# Designing a minibinder for a MarR family regulator

Target, a DNA-binding MarR family transcriptional regulator from Chelatococcaceae: MSTDGVTDGVADGDEPKLNLQSYLPYRMAVLSEVVAQGLARQHLNRFHIAIPEWRVLATLGAFSPLTAKAIGQHSRMHKTKVSRAVTALEARSLLRSEVSPHDRREINLWLSEEGQELYRQIVPLAHAYQAEIVAGIDPQDLETMTRTMEIIFQRADA

Starting binder, 65 residues in three helices: QALTEEEVMEELRELVEEVGPKLRRNGGESIREAFMEMAEDELDNLDPSDANAVDSAFSIFEAFL

A model of the two together, with the target as the first chain:
């Protein structure tokens, strides 16, 4: 509603307090979480797949084989989230594994036959969800948003 | 080897401890206090067996790094 968030934390000499609702890194994290929770509610939950598990499945769907470390690097996921997701997927036989020929302490991971089938079922639902969340938005606004996000990404990744 | 719920909570607390001092250095004590208040509330209400809630907590805290 209001565009006045810029004036809340800095003006007038009072002790400033961070308004997290206007702090860009926090806003982006919350937006990402809200979007991901929508995917989970509409589609992932009925497959009994949590968000981090879906991210692991999707990463392996694109880049098999990977070690758990490489999954974290590709997906930019915290190592704890990767470890828990891999364990959950293994318990459901959705992954298969083999000791890495390059480092015997490391395990290469693939989607199992069951994991591949699950990935194949969820992919079109994820695409449909994306289409749903942007439906009705002016295409120019989406293009501007994408460009601005890329600029911010490059500045943060530097 | 699977991380226990207690190990997950310890990892989250360590992340909070990494963020707090960085925020103070970069934005002052008020910013650190706001973060710590939000983080404490998040951790107090977190169910570590809920993979989506854990994912959310990591993502939110990491945004401040």
């Amino acid at each position: 509603m209001s565009t006045d968030g810029v004036t809340d934390g800095v003006a007038d000499g009072d002790e400033p307090k961070l308004n997290l609702q206007s702090y860009l890194p926090y806003r982006m994290a919350v937006l990402s979480e809200v979007v991901a929770q929508g995917l989970a509610r509409q589609h992932l939950n009925r497959f009994h797949i949590a968000i981090p598990e879906w991210r692991v499945l999707a990463t392996l769907g694109a880049f098999s084989p990977l070690t758990a470390k490489a999954i974290g690097q590709h997906s930019r996921m915290h190592k704890t989230k990767v470890s828990r997701a891999v364990t959950a997927l293994e318990a459901r036989s959705l992954l298969r594994s083999e000791v890495s020929p390059h480092d015997r302490r490391e395990i290469n991971l693939w989607l199992s036959e069951e994991g591949q089938e699950l990935y194949r079922q969820i992919v079109p639902l994820a695409h449909a969800y994306q289409a749903e969340i942007v439906a009705g938005i002016d295409p120019q606004d989406l293009e501007t948003m994408t460009r601005t996000m890329e600029i911010i990404f490059q500045r943060a990744d530097a | 080897q699977a991380l226990t719920e207690e190990e997950v909570m310890e990892e989250l607390r360590e992340l909070v401890e990494e963020v707090g001092p960085k925020l103070r250095r970069n934005g002052g004590e008020s910013i650190r206090e706001a973060f710590m208040e939000m983080a404490e509330d998040e951790l107090d209400n977190l169910d570590p067996s809920d993979a989506n809630a854990v994912d959310s907590a990591f993502s939110i805290f990491e945004a401040f790094l």

The site on the target includes a largely hydrophobic patch (Leu18, Leu20, Tyr23, Pro25, Tyr26), the acidic Glu33, a stretch from Ala50 to Arg55, and a basic, polar segment from His78 to Thr87. All structures and binding effects described here come from computation, not laboratory measurement.

Each step mutates the template, meaning the best design so far. Mutations always belong to the binder, and their contact partners to the target.

## 1. E11M and A63V

Binder Glu11, in helix 1, grazes the target's His78, Lys79 and Thr80, while Ala63, in helix 3, rests on Pro25. The pair is predicted to diminish binding and is dropped. No reliable complex emerges. Valine may crowd Pro25, or Glu11's charge may matter beside the basic segment.

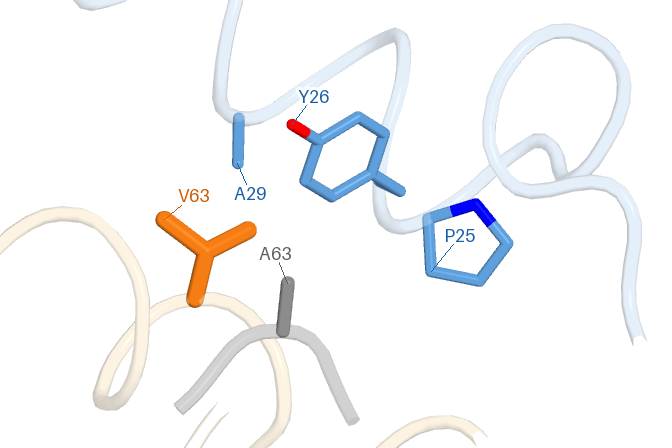
A63V near target Pro25, Tyr26 and Ala29, with the old side chain gray, the new one orange and target residues blue. Dashes in these pictures mark polar contacts in a single prediction; only those that persist from model to model count as bonds in the text.

## 2. E11S, N52K and F64I

Alongside Glu11, two helix 3 residues change. Asn52 lies against target Ala50 and Ile51, hydrogen bonding to the latter's backbone, and Phe64 nestles among Leu20, Tyr23 and Tyr26. Affinity is expected to fall, so the template stays. The variant's placement is uncertain, but lysine could forfeit the hydrogen bond, and isoleucine offers less surface than an aromatic ring.

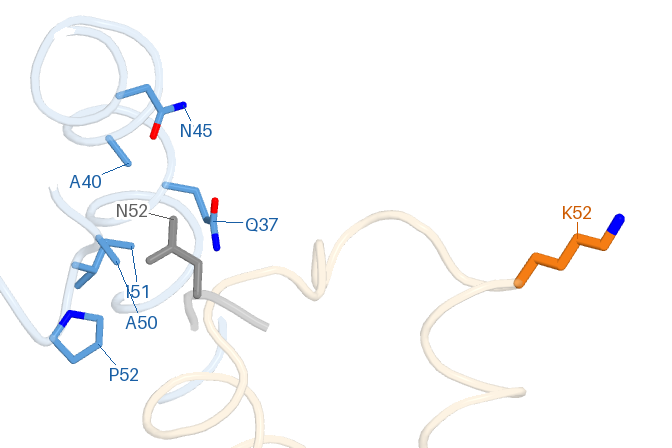
N52K overlaid on the template's pose, near target Ala50, Ile51 and Pro52.

## 3. A51G and F58V

In helix 3, Ala51 brushes target Ala50 and Pro52, and Phe58 leans on His78, Thr80 and Lys81. These mutations are predicted to diminish binding and are not kept. With no dependable pose, the cause is open: valine may be too short, and glycine may loosen the helix.

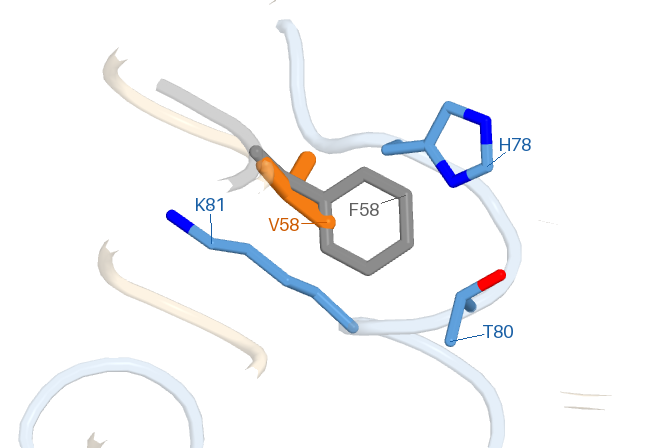
F58V beside target His78, Thr80 and Lys81.

## 4. A34R and F58Q

Ala34, in helix 2, makes slight contact with target Leu18 and Leu20, and Phe58 again starts against His78, Thr80 and Lys81. The combination is expected to reduce affinity and is discarded. Its binding mode is unresolved. Glutamine lacks the ring's broad nonpolar face, though a bulky arginine beside the leucines could also contribute.

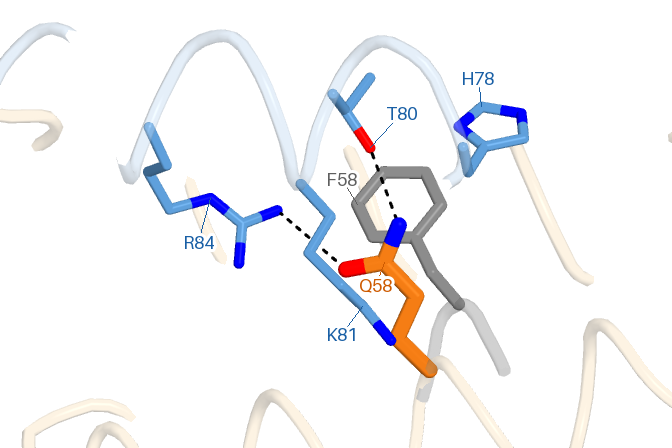
F58Q with target His78, Thr80, Lys81 and Arg84.

## 5. E11L and E37R

Glu11 sits at the edge of target residues 78 to 80, while Glu37, in helix 2, has no lasting partner. Weaker binding is predicted, leaving the template unchanged. The variant docks inconclusively, and such marginal contacts explain little. Removing two acids and adding a base may suit this partly basic site poorly.

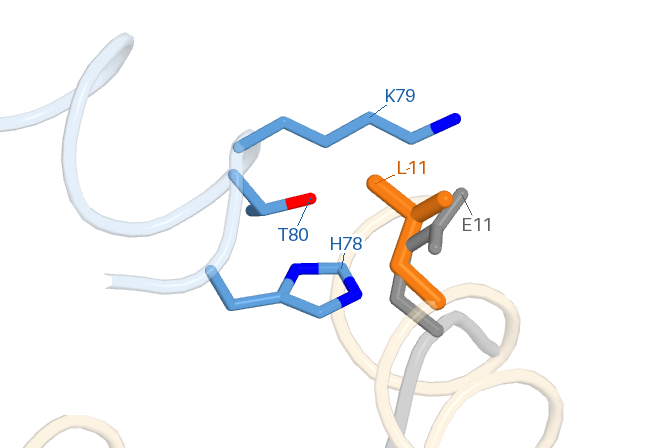
E11L near target His78, Lys79 and Thr80.

## 6. L3Y

Leu3, in the binder's N-terminal loop, touches target Thr80. Tyrosine here is predicted to boost binding, and the variant becomes the template. Tyr3 spans Thr80, Ser83 and Arg84 and forms a backbone-mediated hydrogen bond with Arg84, while binder Gln1 gains one with Ser83. The larger ring probably covers more of this helix and steadies the loop against it.

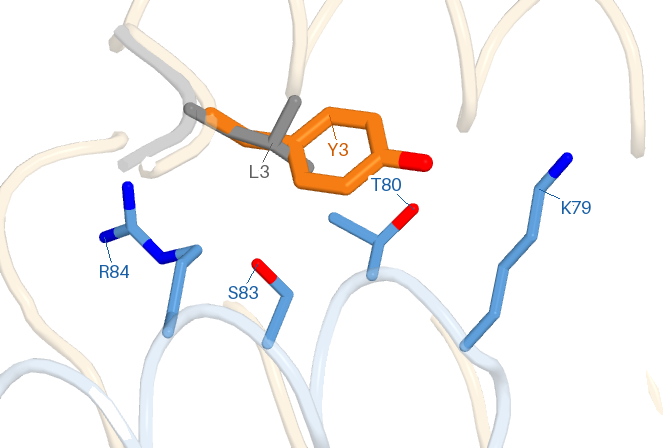
L3Y beside target Lys79, Thr80, Ser83 and Arg84.

## 7. F58D

Phe58, seated on target His78, Thr80 and Lys81, now changes alone. Aspartate is expected to reduce affinity sharply and is rejected. No trustworthy pose remains. Although an acid might seem suited to Lys81, the position apparently needs phenylalanine's nonpolar bulk, which fits the earlier valine and glutamine results.

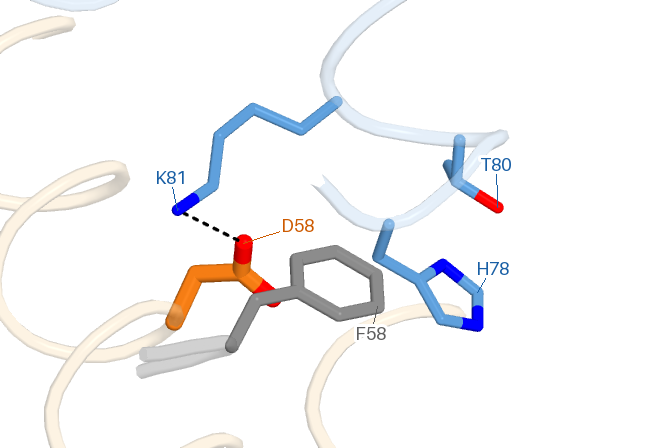
F58D against target His78, Thr80 and Lys81.

## 8. I31T, E37D and P48E

In helix 2, Ile31 contacts target Leu18 and Tyr23, and Glu37 has no stable partner. Pro48, in the following loop, has a backbone-mediated hydrogen bond with Arg84. The trio is predicted to diminish binding and is set aside. The complex is poorly defined; threonine may weaken hydrophobic packing, or losing proline may relax the loop.

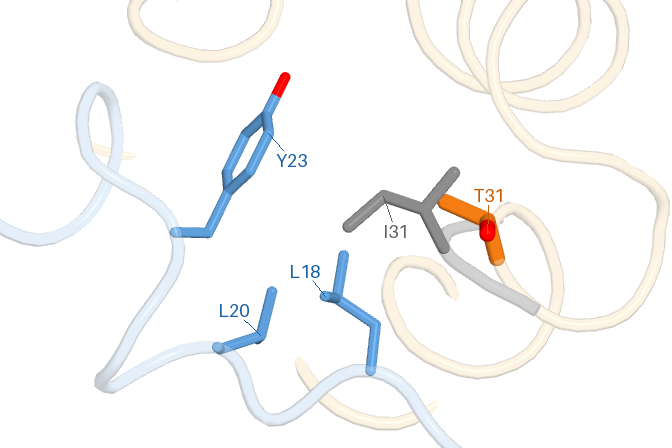
I31T superimposed on the template's pose, with target Leu18, Leu20 and Tyr23.

## 9. N52H, D55E and E62D

All three positions lie in helix 3. Asn52 bonds to the target's Ile51 backbone, Asp55 forms salt bridges with Arg55 and Lys81, and Glu62 lies against His78. A large loss of affinity is expected, and the template stands. The variant finds no convincing placement. Both acids keep their charge, so altered reach or histidine's bulk may be responsible.

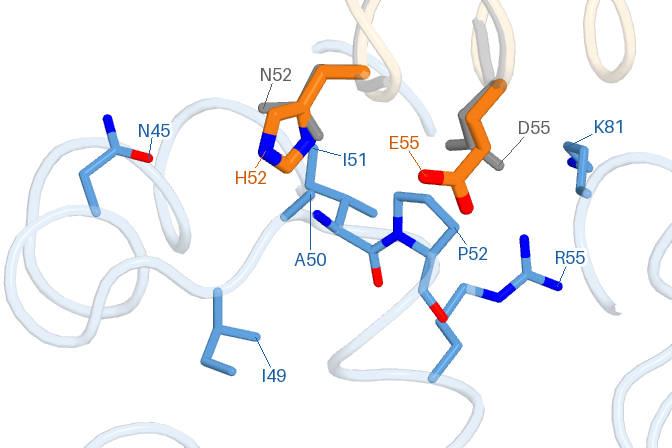
D55E and N52H laid onto the template's pose, near target Ile51, Pro52, Arg55 and Lys81.

## 10. E11L, D55N and A63G

Glu11 skims target residues 78 to 80, Asp55 pairs with Arg55 and Lys81, and Ala63 meets Pro25. This set is predicted to diminish binding greatly and is dropped. The pose is too uncertain to read. Asparagine cannot form salt bridges and glycine removes the methyl group facing Pro25, but no single mutation can be blamed.

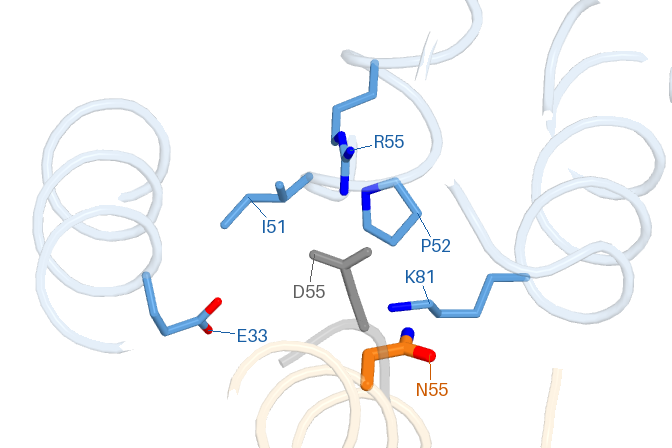
D55N among target Glu33, Pro52, Arg55 and Lys81.

## 11. E62M

Glu62, near the end of helix 3, rests against target His78. Methionine alone is expected to reduce affinity severely, so glutamate stays. No reliable interface is modelled. Since methionine has similar length, the carboxylate probably matters, perhaps through attraction to the basic segment around His78.

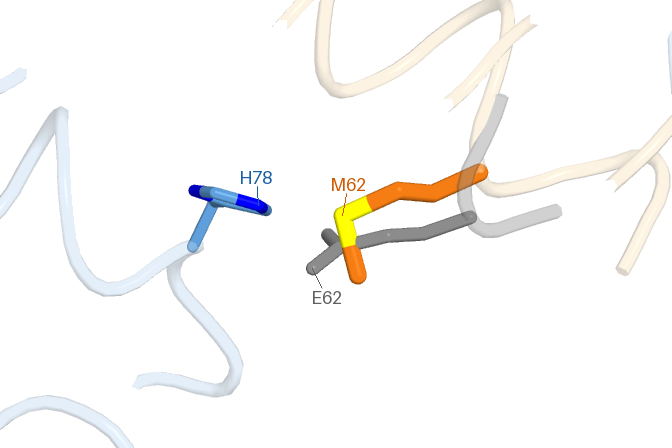
E62M next to target His78.

## 12. Y3W, F58Y and I60Y

Tyr3 covers target Thr80, Ser83 and Arg84, Phe58 meets His78, Thr80 and Lys81, and Ile60, in helix 3, contacts Tyr26, Ala29 and Val30. Binding is predicted to drop steeply, and none of the mutations is retained. The docking is ambiguous. Each replacement is larger, so crowding at one or more positions is plausible.

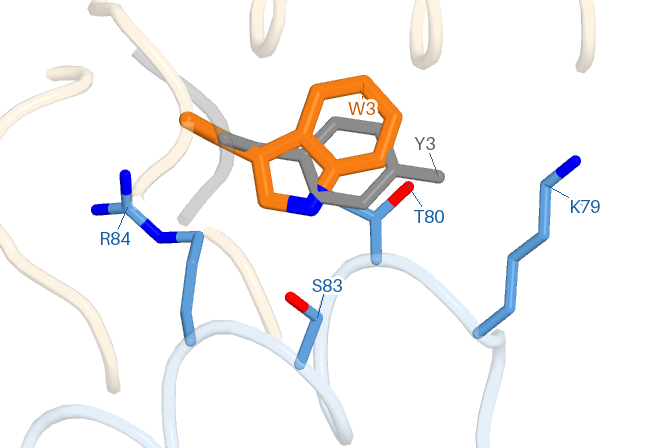
Y3W placed on the template's pose, with target Thr80, Ser83 and Arg84.

## 13. A2S and P21A

Ala2, in the N-terminal loop, touches target Thr87, while Pro21, in helix 1, has no persistent contact. Predicted binding is essentially unchanged, and the template is kept. Ser2 only grazes Ser83 and Thr87, and Ala21 gains no partner, suggesting that both changes are peripheral.

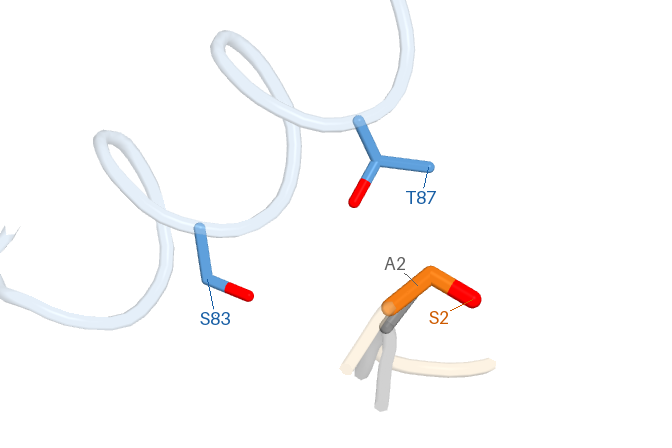
A2S near target Ser83 and Thr87.

## 14. A34D, D55S and S59D

Ala34 sits on target Leu20, Asp55 pairs with Arg55 and Lys81, and Ser59, in helix 3, hydrogen bonds to Glu33 and Lys81. Affinity is expected to stay about level, so the mutations are not adopted.

Asp34 bonds to Leu18's backbone, Ser55 hydrogen bonds to Lys81, and Asp59 takes over the salt bridges with Arg55 and Lys81. Moving the acid one helical turn seems to compensate for its loss at position 55.

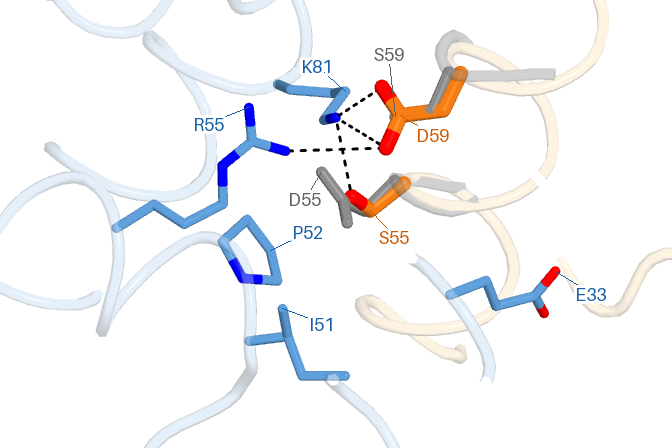
D55S and S59D with target Glu33, Arg55 and Lys81.

## 15. E42R and A53G

Neither Glu42, in helix 2, nor Ala53, in helix 3, contacts the target consistently. Together these mutations are expected to enhance affinity, and both enter the template. Arg42 forms a salt bridge with target Glu33, while Gly53 remains without a partner. The new charge pair is the likelier cause, though it is not tested alone.

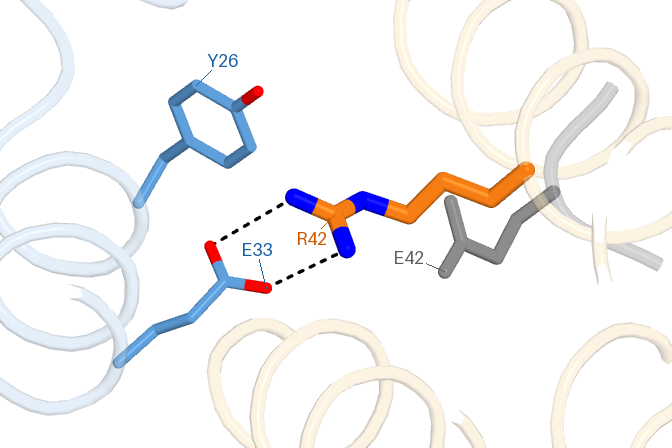
E42R near target Tyr26 and Glu33.

## 16. A2S, A34E and S59D

Ala2 contacts target Thr87, Ala34 contacts Leu20, and Ser59 hydrogen bonds to Lys81. The combination is predicted to boost binding and is carried forward.

Ser2 makes only light contact. Glu34 lies along Asn19 and Leu20 and bonds to Leu20's backbone, while Asp59 forms salt bridges with Arg55 and Lys81. Unlike in step 14, Asp55 remains, so paired acids may help, though Glu34 could equally contribute.

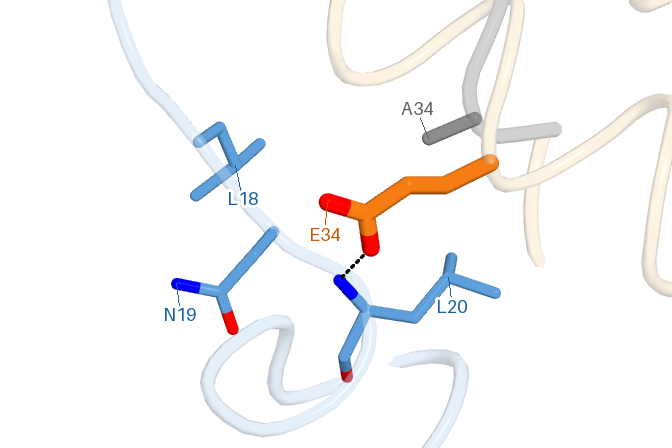
A34E beside target Leu18, Asn19 and Leu20.

## 17. S30K and M38E

In helix 2, Ser30 now has no steady partner, and Met38 fits against target Leu20 and Tyr26. Much weaker binding is predicted, so the template holds. Lys30 merely brushes Glu15 and Pro16, while Glu38 keeps Leu20 but loses Tyr26. Placing a charge against this hydrophobic patch is the probable cost, although Lys30 cannot be excluded.

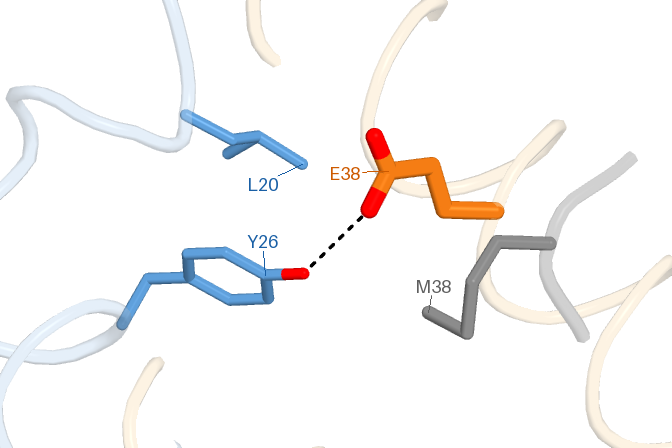
M38E with target Leu20 and Tyr26.

## 18. E5D and E14K

In helix 1, Glu5 just reaches target Arg84, and Glu14 has no regular contact. The pair is expected to enhance affinity and joins the template. Asp5 forms a salt bridge with Arg84, binder Thr4 gains a backbone-mediated hydrogen bond with it, and Ser2 settles on Thr87. The shorter acid may align better, though an indirect effect of Lys14, which has no partner, is possible.

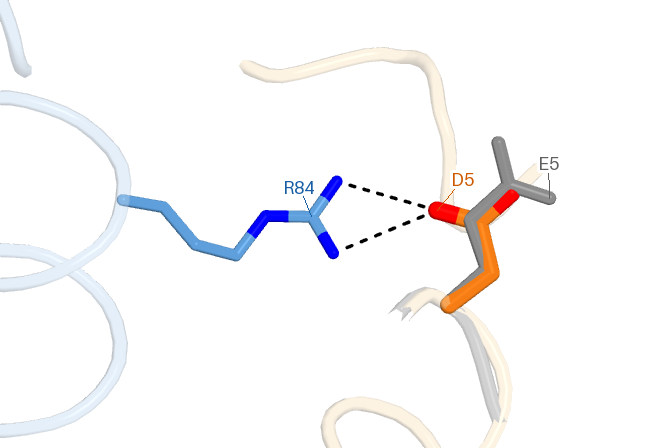
E5D beside target Arg84.

## The final design

Step 18 yields the best design: QSYTDEEVMEELRKLVEEVGPKLRRNGGESIREEFMEMAEDRLDNLDPSDANGVDSAFDIFEAFL

It carries A2S, L3Y, E5D, E14K, A34E, E42R, A53G and S59D. Its interface is modelled with confidence, and it is predicted to bind far better than the starting binder.

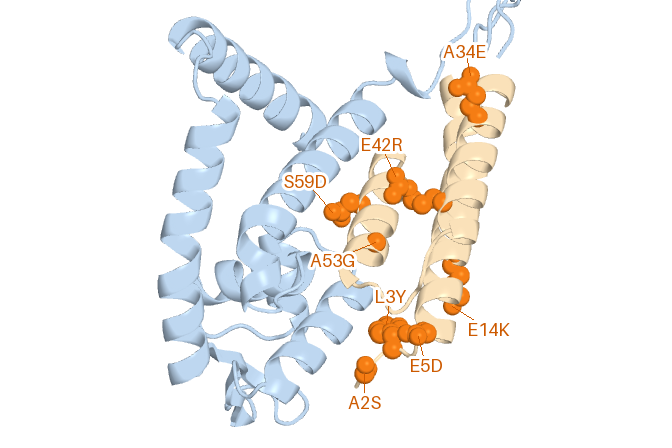
The final complex, with the target pale blue, the binder pale orange and side chains that differ from the start as orange spheres.

## What the target wants

The predictions favor nonpolar side chains at binder Ile31, Met38, Ile60 and Phe64, covering the target's patch around Leu20 and Tyr26, with a small Ala63 against Pro25. Near target Thr80, they favor aromatic rings at Tyr3 and Phe58, and an acid at Glu62 beside His78. These last three have the clearest support, from single mutations.

Elsewhere, the favored designs match charges: binder Asp55 and Asp59 face target Arg55 and Lys81, Asp5 faces Arg84, and Arg42 faces Glu33. Binder Glu34 and Asn52 supply hydrogen bonds to exposed target backbone.

The predictions argue against replacing Phe58 with a small acid or Glu62 with a nonpolar residue. More tentatively, since the evidence comes from combined mutations, they disfavor a charge at position 38, removing Glu11, enlarging several packed side chains at once, and leaving the target's Arg55 and Lys81 without an acidic partner.